An antibody Fv against a Streptomycetaceae acyl carrier protein

The target is an acyl carrier protein from Streptomycetaceae: MNIKSRLEKIWAAHLECEDDFQSSDFFDCGGTSVTAVHLAADIQEEFGVEIDALEVVTHGDFLLLVNLIAERVAADSEGGH

The starting antibody Fv is: VH: QVQLVQSGAEVKKPGSSVKVSCKASGGRLRGYPVSWVRQAPGQGLEWMGWIIAVLGKTNYAQKFQGRVIITADESSNTAYMELNSLKSEDTAVYYCAKAGPYYDEEDNAAHPVGLGIWGQGTMVTVSS VL: DIVLTQTPLSLPVSLGDQASISCRSSQSLVDKYGINYLHWYLQKPGQSPKLLIYKASNRFSGVPDRFSGSGSGTDFTLKISRVEAEDLGVYFCSQDLNGDAITFGAGTKLELK

Co-folded model of the target and the binder:
Amino acid sequence: MNIKSRLEKIWAAHLECEDDFQSSDFFDCGGTSVTAVHLAADIQEEFGVEIDALEVVTHGDFLLLVNLIAERVAADSEGGH
Amino acid sequence: QVQLVQSGAEVKKPGSSVKVSCKASGGRLRGYPVSWVRQAPGQGLEWMGWIIAVLGKTNYAQKFQGRVIITADESSNTAYMELNSLKSEDTAVYYCAKAGPYYDEEDNAAHPVGLGIWGQGTMVTVSS
Amino acid sequence: DIVLTQTPLSLPVSLGDQASISCRSSQSLVDKYGINYLHWYLQKPGQSPKLLIYKASNRFSGVPDRFSGSGSGTDFTLKISRVEAEDLGVYFCSQDLNGDAITFGAGTKLELK
């Protein structure tokens, strides 16, 4: 399973805009500071990367968040730099 | 694509204040930082600070701490920069700028760093 | 603050020349994930700056492939393989490591000789 599909499941568990999340923004989907904390915690557990609530806020576009996770997963895996 | 449109040129006297607006269209400000950058005539670029509109969280360059106030109004999707106690050396073009999100033909939404979206600039002239 | 030093400050060229601009940082710009927070901008006369290269080597949308960025840590280079008239202007490097104070290099003016 790719990062995008795995994030879709986490996103749908916390946010309202399941049907069009490819163009969704965290706040348009009902996100709050509390939701950002929970989303960050689930992302860290699922992907084994460090991402905090502020980074969720500043990467609130779904595809932005996918790309942030992808960069950090790549850096950690396979003798990451 | 998000566009940033700034308020018009201003002429100010020393000791006064200026407030420049930066209205976003084609997307909401939300959690994406909006930076203010100035350029004196014939000079380079100087970062003044940023705001995260949805949080009201600011970060100011040390040089401007105490003189600059950056705010945002989510209902009008507009950021503001106010510079107080103006001096002649504050004469500059003032830009607002932000990182993403960007949507191109490859659906590339991820440039949360780097300032890819710039306002047109606002000339502020401080003279006696 | 992180100081960025660009060289040269002025770069006279003929159209079709290859051009190379250096940016050196007083501190490493690579984070713990190996990402370099160094970006390149072009400002044409009378215009706002435009992003060319982000994260050291990635071309921004719509930027021609004659532009390339390289380097890591403290030493970065922007190259233009064949200078065109539309490439003339001032090039700035910039850093935004850790979301602290953003800084810019002093600029490199690319101009016709």

Numbering is sequential along each chain; antibody residues are marked VH or VL, and unmarked residues belong to the target. At one side of the site, the first two VH binding loops meet Asp25, Phe27, Asp28, Val57 and Thr58. The third, CDR-H3, covers His59, Asp61, Leu63 and Leu64, while VL reaches Glu50 and the helix bearing Glu71, Arg72 and Ala75. All structures and binding effects are computed, and none has been tested experimentally. Each trial alters the working design, the best so far.

The first trial combines VH R30E/A109L with VL Y33L. VH Arg30 lies against Phe27 and pairs with Asp28, VH Ala109 touches Leu63, and VL Tyr33 rests on Arg72 and Ala75. With these swaps in place, predicted binding is far weaker than for the starting design. No reliable pose emerges, though glutamate facing Asp28 would plausibly turn attraction into repulsion.

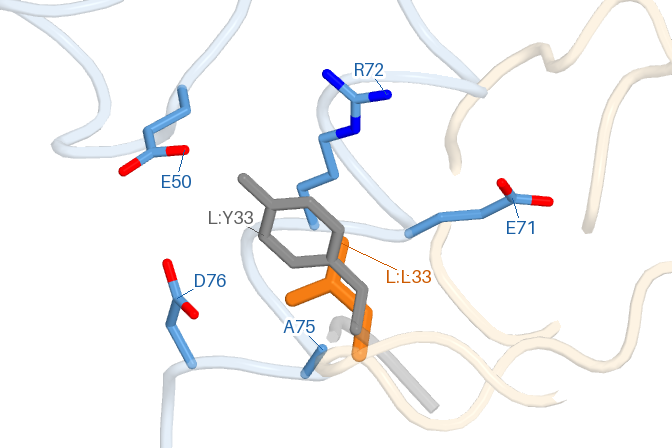
VL Y33L is overlaid on the starting pose near Arg72 and Ala75, with the old side chain gray, the new one orange and target residues blue. Only one of the repeated predictions is pictured each time, with dashes for its possible hydrogen bonds; the discussion ignores those that don't recur across predictions.

The second trial joins VH A109L to VL K55Y, replacing the alanine on Leu63 and a lysine salt-bridged to Glu71. Against the working design, the variant is expected to bind far more weakly. Its placement is uncertain, so the lost charge and the added bulk both remain possible causes.

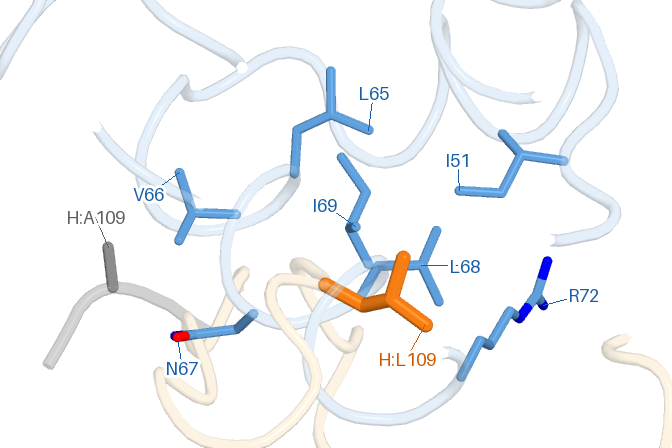
VH A109L is overlaid on the starting pose near Val66 and Asn67.

In VL K32L/Y33R, the outgoing lysine pairs with Glu50 and the tyrosine lies against Arg72 and Ala75. Predicted affinity goes down sharply. There is no dependable pose, but removing a salt bridge and bringing positive charge toward Arg72 could each be costly.

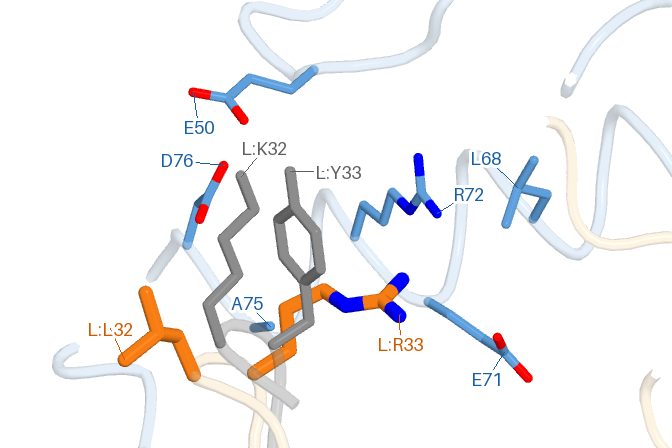
VL K32L/Y33R is overlaid on the starting pose beside Glu50, Arg72 and Ala75.

VH I52L/K57E changes an isoleucine that grazes Leu54, Val57 and Thr58, and a lysine with no steady partner. For this variant, the computed strength of binding shrinks greatly, and the starting design stays. The complex cannot be modeled confidently, and such sparse original contacts do not explain the loss.

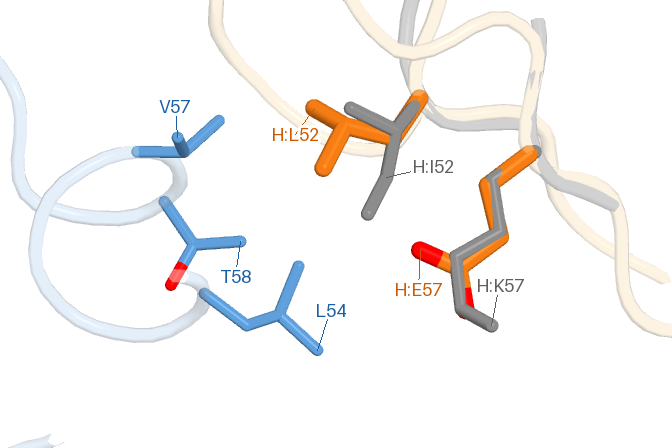
VH I52L/K57E is overlaid on the starting pose beside Leu54, Val57 and Thr58.

VH A109V/P112L replaces the alanine on Leu63 and a proline lying against His59 and Leu64. The pair improves predicted affinity and enters the working design. VH Val109 only brushes Asn67, while VH Leu112 keeps the proline's partners. Leucine may fit this partly nonpolar surface better or relax the loop, but neither swap can be credited alone.

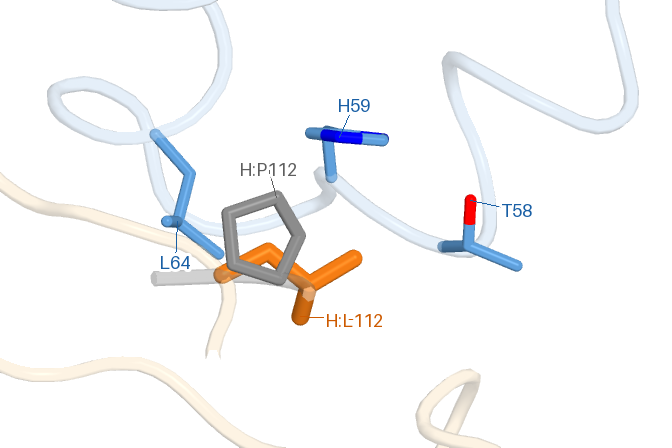
VH P112L is shown with Thr58, His59 and Leu64.

VH Y102V/A110K alters a tyrosine without lasting target contact and an alanine resting on Leu63 and Leu64. With both in place, modeled binding is stronger, and they are carried forward. VH Val102 also lacks a steady partner, whereas VH Lys110 lies along both leucines, forms a salt bridge with Asp61 and hydrogen-bonds to Asn67 through its backbone. VH Val109 settles against Asn67 and VH Leu112 against Thr58, although VH Tyr103 releases Asp61 and Leu63. Lysine plausibly suits this patch by offering a hydrocarbon stem to the leucines and a charged tip to the aspartate.

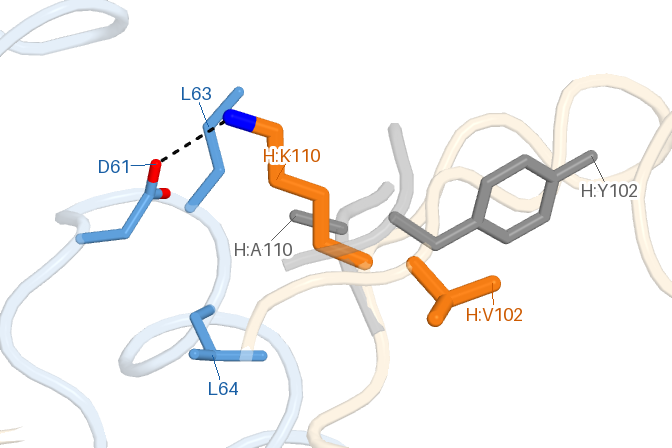
VH Y102V/A110K is shown with Asp61, Leu63 and Leu64.

VH L55F/V109I enlarges the leucine touching Val57 and the valine touching Asn67. Compared with the working design, the variant is predicted to bind much more weakly. VH Phe55 adds Ser33 and VH Ile109 keeps Asn67, but VH Leu112 leaves Thr58. Extra bulk may shift the loops, although these modest changes hardly account for so large a loss.

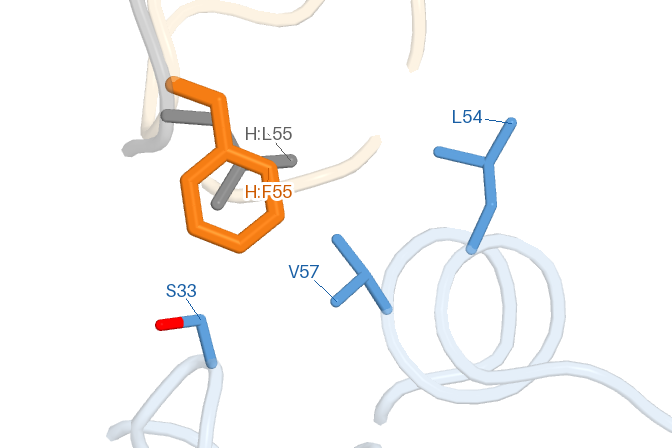
VH L55F is shown with Ser33, Leu54 and Val57.

VH L55Y/K110W replaces the same leucine on Val57, along with the lysine spanning Asp61, Leu63 and Leu64. Predicted affinity falls steeply. VH Tyr55 keeps Val57, reaches Phe27 and hydrogen-bonds to the Ser33 backbone, while VH Trp110 retains the leucines but loses Asp61. The missing salt bridge, or the difficulty of seating two rings, may outweigh the added contacts.

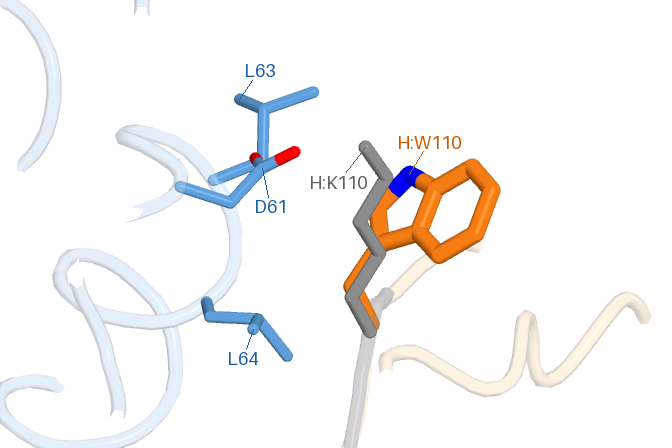
VH K110W is shown with Asp61, Leu63 and Leu64.

The next trial pairs VH I52T, at the edge of Leu54, Val57 and Thr58, with VL I35V, where isoleucine leans on Glu71. The modeled strength of binding shrinks markedly. VL Val35 still meets Glu71, but VH Thr52 has no steady contact. The larger nonpolar side chains may help support their loops, a role that target contacts would not reveal.

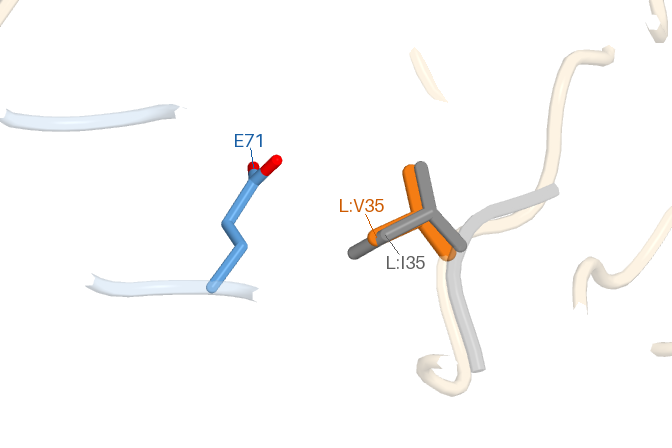
VL I35V is shown with Glu71.

VH L112Y with VL K55R changes the leucine on Thr58, His59 and Leu64 and the lysine paired with Glu71. The combination greatly weakens predicted affinity. VL Arg55 preserves the salt bridge, but VH Tyr112 keeps only Leu64. VH Pro101 also loses Leu64, and VH Lys110 loses both target leucines, suggesting that the ring may pry CDR-H3 away from them.

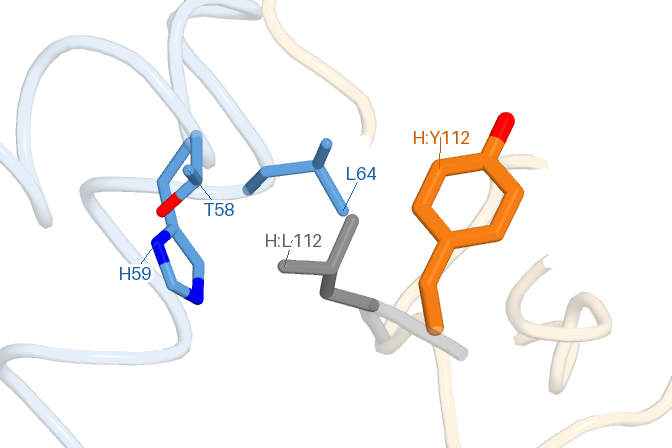
VH L112Y is shown with Thr58, His59 and Leu64.

VH G31I/Y32R replaces a glycine skimming Phe27, Val57 and Thr58 and a tyrosine that now rests on Leu64. With these swaps in place, computed binding is far weaker than for the working design. VH Ile31 meets Asp25, Phe27 and Gly60, and VH Arg32 pairs with Asp61. However, VH Lys110 loses its packing against Asp61 and Leu63, and VH Pro101 leaves Leu64, so one loop seems to gain at another's expense.

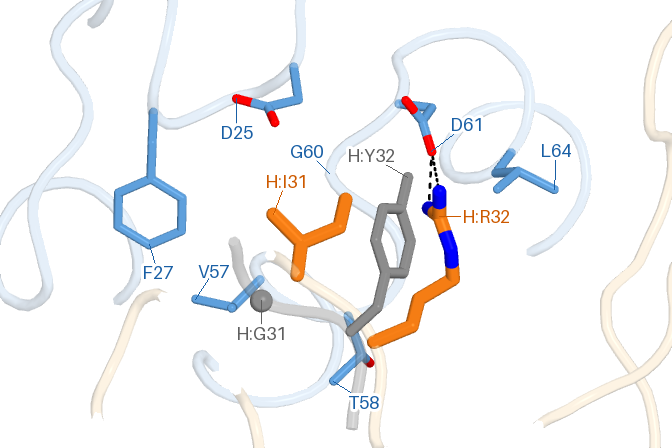
VH G31I/Y32R is shown with Asp25, Phe27, Gly60, Asp61 and Leu64.

Of the residues replaced in VH A99K/P101T/D107Q, only the proline has a steady partner, Leu64. Against the working design, the variant is expected to bind more tightly, and all three swaps are kept. VH Thr101 holds Leu64, VH Gln107 brushes Lys4, and VH Lys99 makes no lasting contact. VH Tyr32 regains hydrogen bonds to Asp25 and the Asp61 backbone, and VH Val109 reaches Val66, while some contacts with Thr58, Asn67 and Glu71 lapse. The benefit may be indirect, arising from reshaped loops.

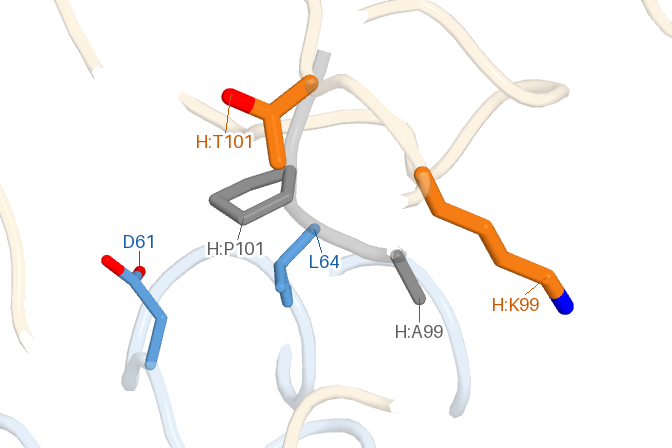
VH A99K/P101T is shown with Asp61 and Leu64.

VH N108L/V109L replaces an asparagine hydrogen-bonded to Gln22 and, through its backbone, to Lys4, together with the valine on Val66 and Asn67. Predicted affinity goes down. VH Leu109 keeps both partners, and VH Leu108 keeps the backbone bond but cannot supply the one to Gln22. VL Lys55 also parts from Glu71, so lost polar interactions are a likely cost.

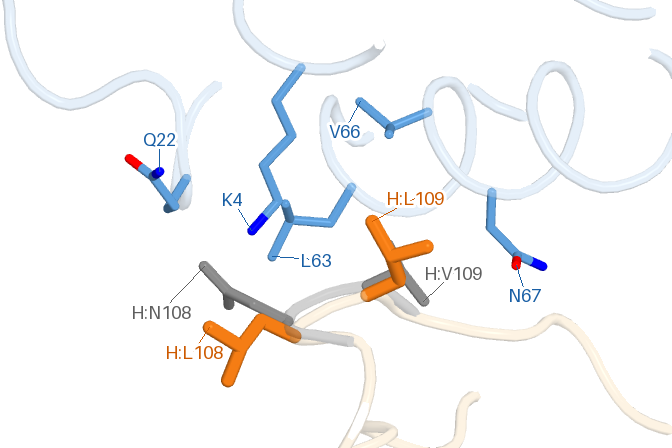
VH N108L/V109L is shown with Lys4, Gln22, Val66 and Asn67.

VH G31L/K110M alters the glycine near Phe27, Val57 and Thr58 and the lysine on Asp61, Leu63 and Leu64. For this variant, the predicted strength of binding shrinks greatly. VH Met110 preserves the leucine contacts but has no charge to offer Asp61. VH Leu31 reaches Asp25, Phe27 and Gly60, while VH Arg30 loses Phe27 and VH Tyr32 loses Asp25 and Thr58. Either crowding or the missing charge could be responsible, despite new salt bridges from VH Arg28.

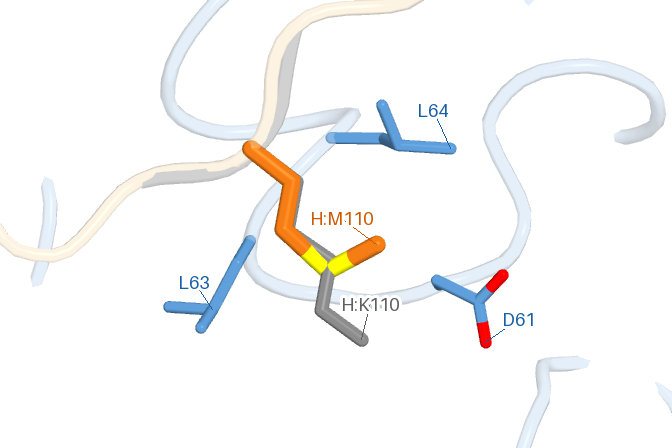
VH K110M is shown with Asp61, Leu63 and Leu64.

VH Y32D/I52S/L55T replaces the tyrosine engaging Asp25, Thr58 and Asp61, the isoleucine grazing Leu54, Val57 and Thr58, and the leucine on Val57. The set weakens predicted affinity. VH Asp32 and VH Thr55 make only glancing contact, VH Ser52 has no steady partner, and neighboring residues release Leu54 and Thr58. Short polar side chains probably cover this largely nonpolar patch poorly.

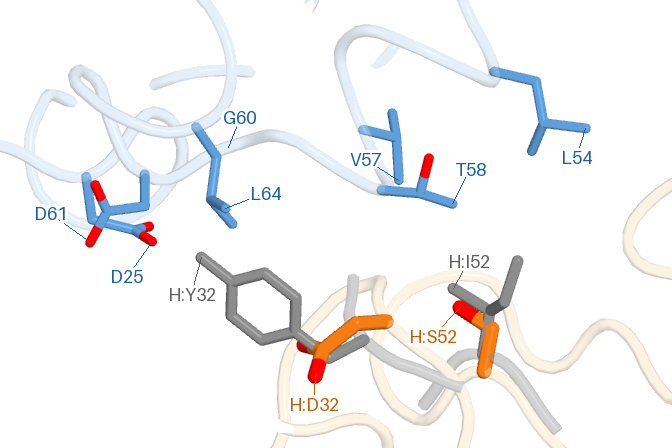
VH Y32D/I52S is shown with Asp25, Leu54, Val57, Thr58 and Asp61.

VH Y103N/H111G removes a tyrosine that again lies on Leu63 and a histidine hydrogen-bonded to Asn67. With both swaps in place, modeled binding is weaker, and the working design stands. VH Asn103 finds no steady partner, and VH Gly111 merely skims Leu64 and Asn67. Lost packing, the missing side-chain bond and a more flexible loop could all contribute.

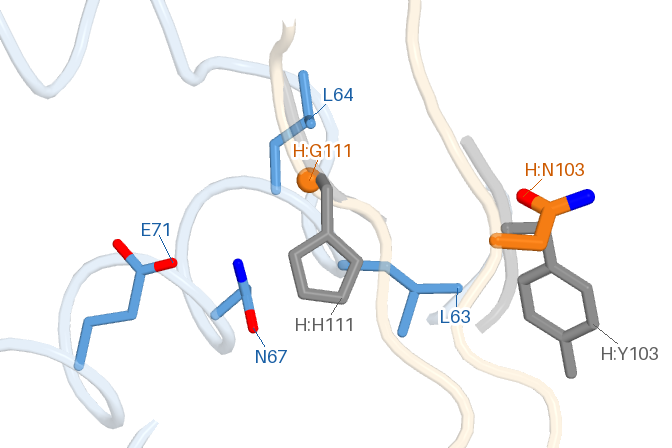
VH Y103N/H111G is shown with Leu63, Leu64 and Asn67.

The best design overall carries VH A99K/P101T/Y102V/D107Q/A109V/A110K/P112L, all in CDR-H3, and is predicted to bind far better than the start: VH: QVQLVQSGAEVKKPGSSVKVSCKASGGRLRGYPVSWVRQAPGQGLEWMGWIIAVLGKTNYAQKFQGRVIITADESSNTAYMELNSLKSEDTAVYYCAKKGTVYDEEQNVKHLVGLGIWGQGTMVTVSS VL: DIVLTQTPLSLPVSLGDQASISCRSSQSLVDKYGINYLHWYLQKPGQSPKLLIYKASNRFSGVPDRFSGSGSGTDFTLKISRVEAEDLGVYFCSQDLNGDAITFGAGTKLELK

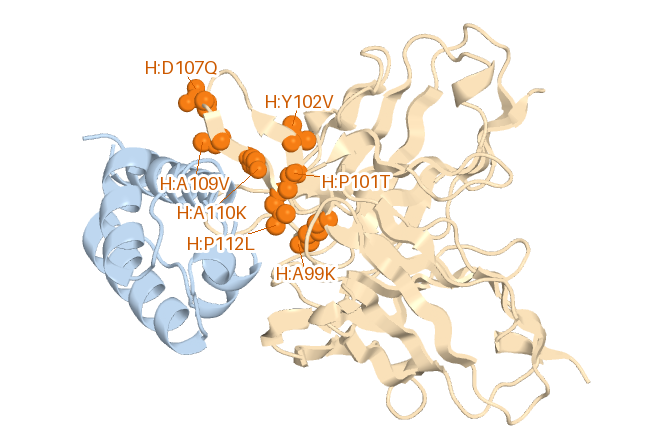
The final complex shows the target in pale blue, the antibody in pale orange and side chains that differ from the start as orange spheres.

The predictions favor a binder that covers Leu63 and Leu64 while satisfying the polar groups around them. In CDR-H3, that means lysine at VH 110 to span the leucines and pair with Asp61, flanked by moderate aliphatic side chains, VH Val109 and VH Leu112. VH Thr101 and VH Tyr103 add packing, and VH Asn108 and VH His111 hydrogen-bond to Gln22 and Asn67. Around this center, the favored design retains VH Tyr32 for packing and hydrogen bonds, and nonpolar VH Val54 and VH Leu55 against Phe27 and Val57. Positive charges at VH 30, VL 32 and VL 55 face Asp28, Glu50 and Glu71, respectively.

The predictions disfavor variants that remove those charge pairs, enlarge VH Gly31, replace VH Ile52, put leucine at VH 109 or introduce aromatic rings at VH 55, 110 or 112. Because the swaps always come in groups, each preference is an inference. Across the trials, new contacts are a poor guide to predicted affinity when they come at the expense of the fit around Thr58, Asp61 and the target's two leucines.